# Designing a nanobody against a DUF6385 protein

A β-sheet face poses an awkward chemical problem. Where its side chains are short, a binder has little to grip and must fit closely enough to displace water, while leaving no buried polar group without a partner. Our site, on a DUF6385 domain-containing protein from Kyrpidia, lies mostly on strands and mixes valine, isoleucine and alanine with polar and acidic residues.

Target sequence: MFRQFVETYTTSDQLTGSNFIELAGLNIYTFVVINAGTAPATVGVQVSPDQGTLIADGLLESVAPQGAVALVPRLFLRYARVVFQSAEPGRPTDVIIVFNGQ

Starting nanobody: QVQLVESGGGLVQAGGSLRLSCAASGITSGIIFMGWYRQAPGKERELVAGIQRNVDYTYYADSVKGRFTISRDNAKNTVYLQMNSLKPEDTAVYYCAALYLSRGLYRYWGQGTQVTVSS

This is the structural model for those sequences.
């Protein structure tokens, strides 16, 4: 079974999360974050057993303007999402978050 | 490898329309996102419209919303950009790009097609 989700967000100076995606029943899965704007973004993965308990999965990564990065959750929990923020204060950018799972 | 070939660029008067095409060939099964980027002289390349292959999702930069429409024909591995109500500031080289996901993340670019909008 092939599952895809796509969401778009504008970054702010606060670290913000996308909607959680349930990983149960998927064997392989990847987030891709595309920086569609002109300012850098800082991105990473959070995992959760219940969508309330928030656990960082690895370090945050920088995504240059017009760049993209692939992020894969390493901890085996039921839910995952992408977290994002402006890398430079006061310079927002649009991020497109693509999830592929199967 | 993925190869991308653009067509449809040209010279048009302000208020006019053009339709760009981008045909993908090669090993295309890993393409997860296709988009049109543009680069005007002295400016950075920017994404103006994007589309997913298997999900009904499109992205538009604010500067083109309501004027540009991206679409796809999956049987032909082709993405289109319908550009209406063109303005001189839309003048740029337009590049098709594909994001390809396998063991790594790769981005492939077409050769670019010039769009020139005269006032």
């Amino acid at each position: 079974m092939f599952r895809q989700f796509v969401e778009t967000y504008t970054t702010s100076d606060q670290l913000t999360g996308s909607n959680f995606i349930e990983l149960a029943g998927l064997n392989i899965y990847t987030f891709v974050v595309i920086n569609a704007g002109t300012a850098p973004a800082t991105v990473g993965v959070q995992v959760s057993p219940d969508q309330g308990t928030l656990i960082a999965d690895g370090l945050l990564e920088s995504v240059a303007p017009q760049g993209a990065v692939a992020l894969v959750p390493r901890l085996f929990l039921r839910y995952a999402r992408v977290v994002f923020q402006s890398a430079e204060p006061g310079r927002p950018t649009d991020v497109i978050i693509v999830f592929n799972g199967q | 490898q993925v190869q991308l070939v653009e067509s449809g660029g040209g010279l048009v008067q302000a208020g006019g329309s053009l339709r760009l095409s981008c045909a993908a060939s090669g090993i295309t099964s890993g393409i997860i996102f296709m988009g049109w980027y543009r680069q005007a002289p002295g400016k950075e390349r920017e994404l103006v419209a994007g589309i997913q292959r298997n999900v009904d999702y499109t992205y538009y930069a604010d500067s083109v919303k309501g004027r540009f429409t991206i679409s796809r024909d999956n049987a032909k591995n082709t993405v289109y950009l319908q550009m209406n109500s063109l303005k001189p500031e839309d003048t740029a080289v337009y590049y098709c790009a594909a994001l390809y996901l396998s063991r790594g993340l790769y981005r492939y670019w077409g050769q670019g097609t010039q769009v020139t909008v005269s006032s």

All structures and outcomes here come from computation, and none from measurement. Residues are numbered sequentially along each chain, without an antibody numbering scheme.

In the starting model, the binder's CDR1 meets target V32, I34 and I96, its CDR2 lies over target Q4, V6 and T8, and its CDR3 reaches target T30, V32, I34 and A68 to A70. Binder L47 and R107 hydrogen-bond to target Q66. We compare each mutant with the parent sequence, meaning the best design so far. Substitutions are always in the binder.

## 1. Y59L

Scored against the parent sequence, the Y59L mutant is predicted to bind far worse. In CDR2, Y59 rests against target T8, A36 and I96 and hydrogen-bonds to target D94. Leucine offers neither a broad ring nor a hydroxyl, and either loss could matter. The mutant cannot be placed reliably on the target, so we have no new contacts to inspect.

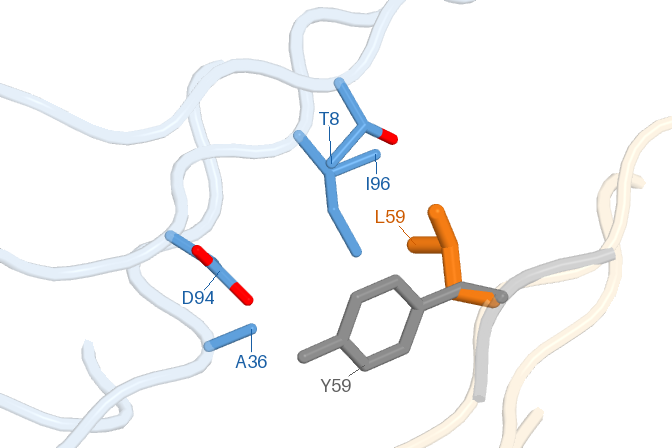
Y59L overlaid on the parent's pose near target T8, A36, D94 and I96, with the old side chain gray, the new one orange and target residues blue. Each close-up shows one of several predicted models, with close polar atoms joined by dashes; the discussion ignores those that don't recur across predictions.

## 2. F33Y

The prediction for F33Y is a large setback. Binder F33, in CDR1, sits on target I34 and I96, whereas the mutant finds no dependable binding position. The only addition is a hydroxyl, which plausibly crowds these isoleucines or sheds its water without gaining a hydrogen-bond partner.

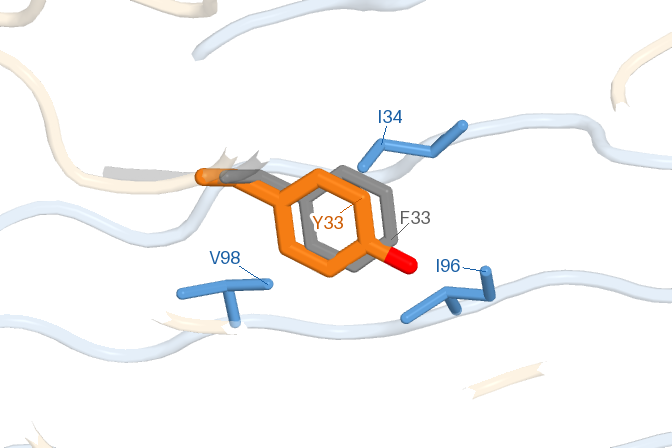
F33Y beside target I34, I96 and V98.

## 3. Y57R

In silico, Y57R should sharply lower affinity. Binder Y57 covers target V6 and I96 and hydrogen-bonds to target T8. The mutant's placement is uncertain, but a flexible, charged arginine seems a poor replacement for a ring that serves both nonpolar and polar neighbors.

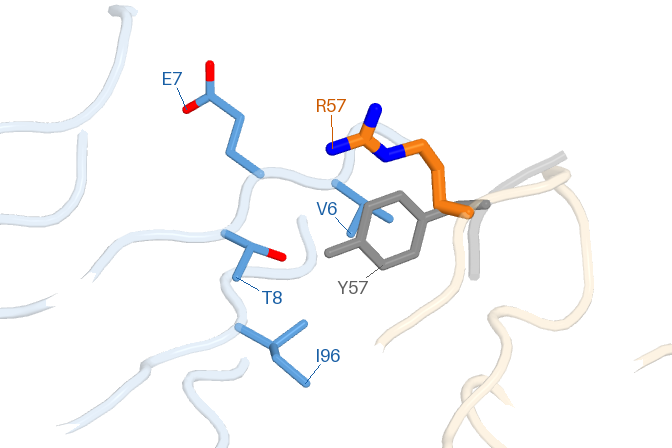
Y57R with target V6, E7, T8 and I96.

## 4. F33Y and V55G

Introducing F33Y and V55G together greatly lowers predicted affinity. In the parent, F33 meets target I34 and I96, and V55 meets target Q4. No convincing complex emerges for the mutant. Since F33Y is already damaging alone, we learn only that V55G does not rescue it.

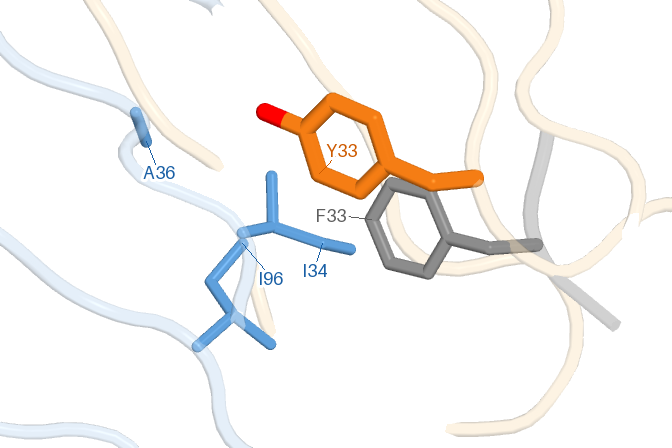
The F33Y substitution near target I34, A36 and I96.

## 5. F33S and L99K

Set against the parent, the mutant with F33S and L99K shows far inferior computed binding. Binder F33 and L99 share target I34, with L99 also reaching target A68. Serine would leave this nonpolar patch partly uncovered, and lysine would bring a charge to it. The modelled complex is unreliable, and we cannot divide the blame.

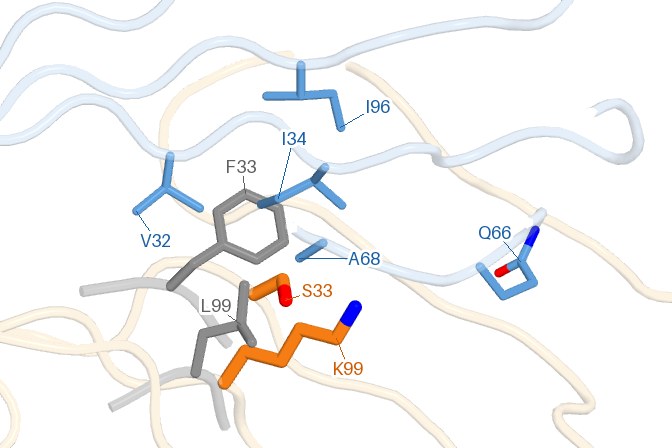
F33S and L99K among target V32, I34, Q66, A68 and I96.

## 6. L99P and L101E

Compared with the parent, the binder carrying L99P and L101E shows a large predicted loss of affinity. These CDR3 leucines cover target I34 and A68, and target T30 and V32, respectively. The mutant has no well-defined docking. Proline may distort the loop and glutamate may resist burial, but neither effect is isolated.

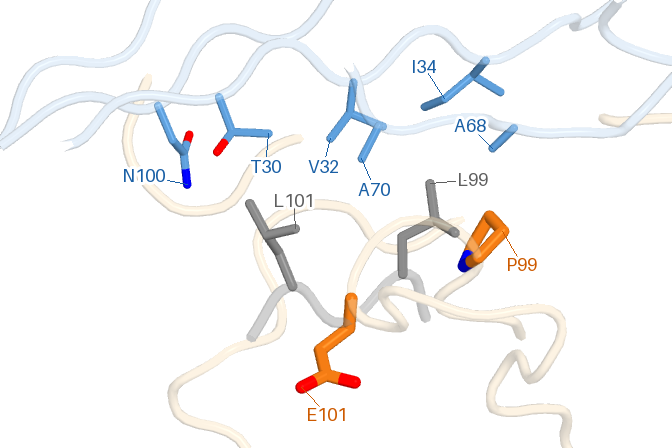
L99P and L101E overlaid on the parent's pose near target T30, V32, I34 and A68.

## 7. Q52G

The Q52G mutant is predicted to bind better than the parent. In CDR2, Q52 leans on target V6, while glycine keeps no lasting contact. Its neighbors gain instead: binder V55 now reaches target V6, and binder N54 meets target F2 and makes a backbone hydrogen bond to target Q4. Binder L99 loses touch with target A68.

Removing a side chain probably gives the loop the room or flexibility to settle against the strand. Q52G is carried forward into the parent sequence.

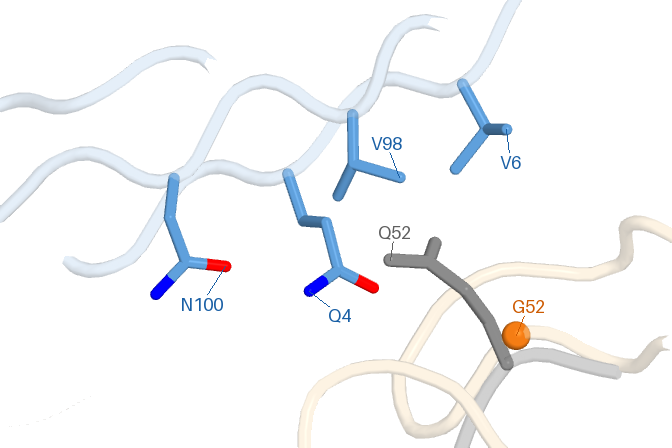
Q52G near target Q4, V6, V98 and N100.

## 8. F33L

The prediction for F33L is an essentially neutral change. Leucine touches target V98 in place of target I34 and I96. Meanwhile, binder I32 leaves target V32, and binder N54 loses its contact with target F2 and its hydrogen bond to target Q4. The contacts do not explain why these losses cost so little, though a smaller nonpolar residue appears acceptable here. The parent keeps F33.

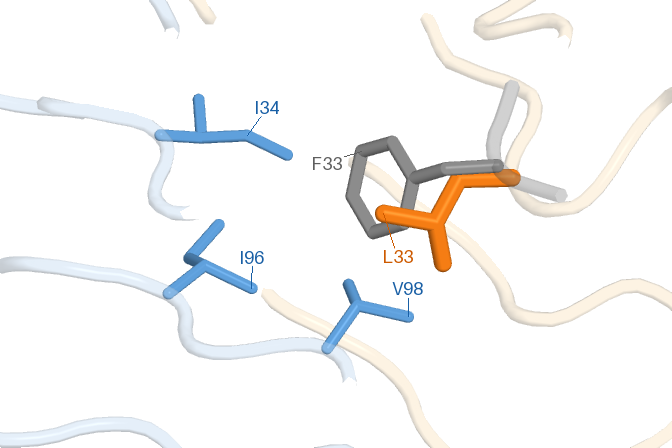
F33L beside target I34, I96 and V98.

## 9. I32Y and Y59A

In silico, I32Y with Y59A should lower affinity severely. The parent's I32 touches target V32, and its Y59 covers target A36 and I96. The mutant gives no trustworthy arrangement. Losing the ring at 59 is a likely cause, given Y59L, but added bulk at binder position 32 may contribute.

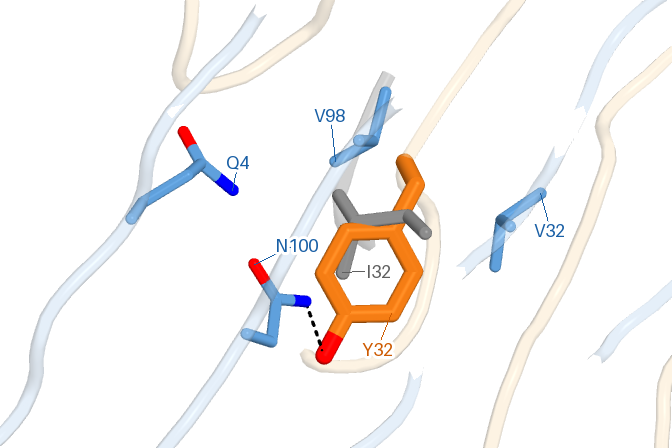
The I32Y substitution near target Q4, V32, V98 and N100.

## 10. L105K

Introducing L105K greatly lowers the binder's expected affinity. In CDR3, L105 nestles among target V32, A68, V69 and A70, whereas lysine holds no stable contact, presumably because its charge favors water. Binder L99 replaces binder I32 on target V32, and binder Y106 now touches target A68 and hydrogen-bonds to its backbone. These rearrangements apparently cannot make up for the leucine.

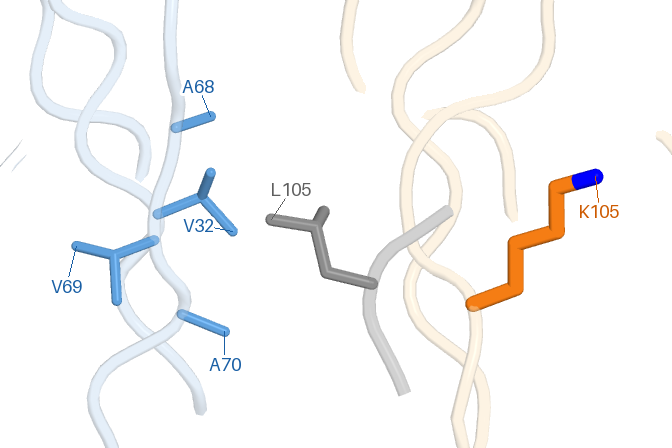
L105K with target V32, A68, V69 and A70.

## 11. L99F

Set against the parent, the L99F mutant shows superior computed binding. The parent's L99 reaches only target I34, while phenylalanine spans target I34 and A68. Binder I32 also gains a backbone hydrogen bond to target Q4 and binder F33 adds target V98, although binder L101 loses target N100. The larger ring probably fills the nonpolar space more completely. L99F joins Q52G in the parent sequence.

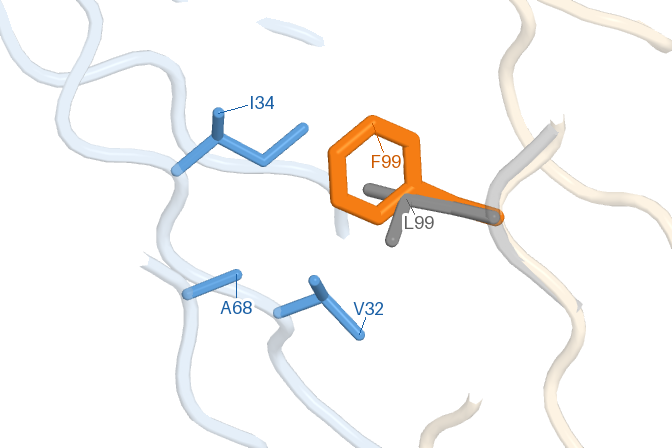
L99F near target V32, I34 and A68.

## 12. L101F

Compared with the parent, the binder carrying L101F shows a predicted loss of affinity. Leucine touches target T30, and phenylalanine keeps that contact while adding target A70, so the contacts alone do not explain the loss. Perhaps the rigid ring fits less comfortably here. L101 stays.

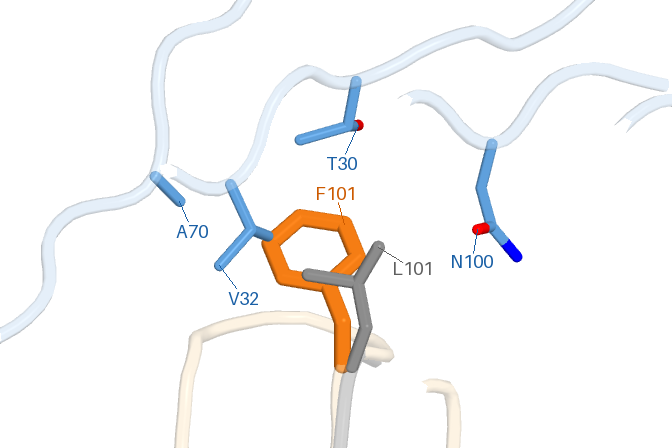
L101F beside target T30, V32, A70 and N100.

## 13. Y59L

Scored against the current parent, Y59L is again predicted to bind far worse, with no credible binding geometry. In this parent, Y59 lies on target T8, A36 and I96 without a hydrogen bond to target D94. That suggests the ring's packing matters in its own right.

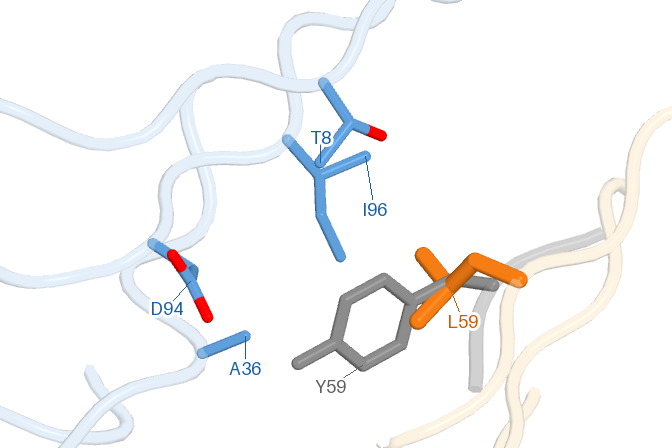
Y59L with target T8, A36, D94 and I96.

## 14. G52Q

The prediction for the reversion G52Q is a setback. Glutamine recovers target V6, where glycine only grazes target Q4, and binder I32 gains target V98. However, binder I32 and N54 lose their backbone hydrogen bonds to target Q4, and binder F33 leaves target V98. This supports the idea that glycine helps through the residues around it. G52 stays.

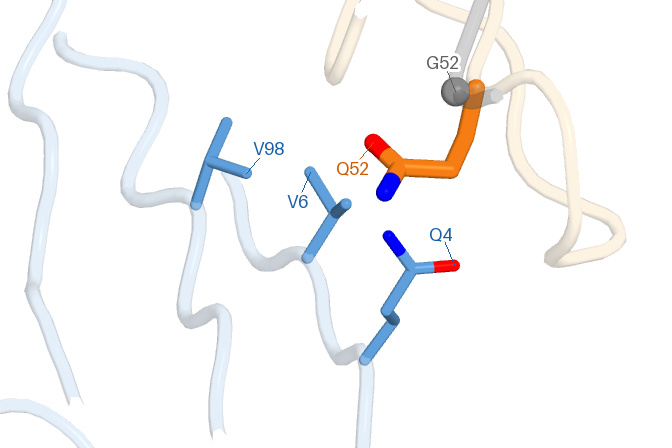
G52Q near target Q4, V6 and V98.

## 15. F33L and Y100R

In silico, F33L with Y100R should raise affinity. Binder F33 covers target I34, I96 and V98, while L33 merely brushes the isoleucines. Neither tyrosine nor arginine at binder position 100 engages the target steadily. Binder I32 gains target V98 and binder L101 regains target N100, but the backbone hydrogen bonds to target Q4 disappear, as does binder N54's packing there.

These contacts offer no clear explanation. F33L alone is neutral in an earlier parent, and Y100R is never tested alone, so the credit belongs to the pair. Both are carried forward.

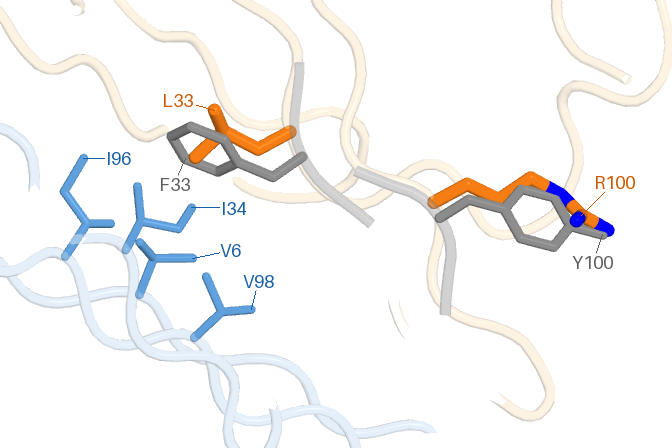
F33L and Y100R with target V6, I34, I96 and V98.

## 16. L105S

Introducing L105S sharply lowers predicted affinity. The parent's L105 lies against target V32, A68 and V69, and the mutant cannot be positioned with any certainty. Small, polar serine and long, charged lysine both fare badly, which points to a need for nonpolar bulk. L105 stays.

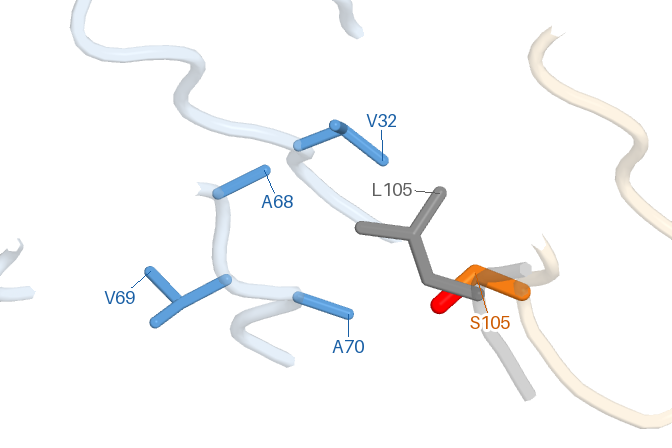
L105S overlaid on the parent's pose near target V32, A68, V69 and A70.

## What the target asks of a binder

The best design carries F33L, Q52G, L99F and Y100R. It is predicted to bind far better than the starting nanobody, and its interface is modelled with confidence.

Final sequence: QVQLVESGGGLVQAGGSLRLSCAASGITSGIILMGWYRQAPGKERELVAGIGRNVDYTYYADSVKGRFTISRDNAKNTVYLQMNSLKPEDTAVYYCAAFRLSRGLYRYWGQGTQVTVSS

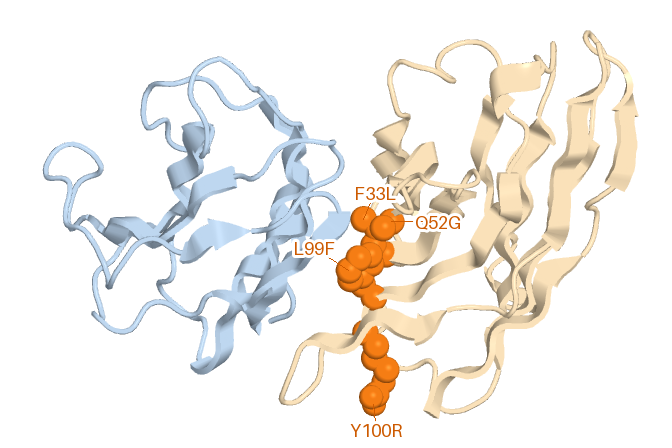
The final complex, with the target pale blue, the binder pale orange and side chains that differ from the start as orange spheres.

The predictions favor nonpolar coverage of the sheet by CDR3: phenylalanine at 99 on target I34, leucine at 101 on target T30, V32 and N100, and leucine at 105 on target V32, A68 and V69. In CDR2 they favor tyrosines at 57 and 59, which share target I96 and hydrogen-bond to target T8 and D94, respectively. Glycine at 52 seems to let binder N54 and V55 settle onto target F2, Q4 and V6. Binder position 33 accepts phenylalanine or leucine, and arginine at 100 is supported only alongside L33. Binder L47 and R107 keep their hydrogen bonds to target Q66, but their importance is untested.

The predictions argue against tyrosine at binder position 33, giving up the rings at 57 or 59, and polar or charged residues at 105. Charges at 99 or 101 and proline at 99 are suspect too, though seen only in double mutants. Size has to be judged position by position, since the same leucine-to-phenylalanine substitution is favored at 99 and disfavored at 101.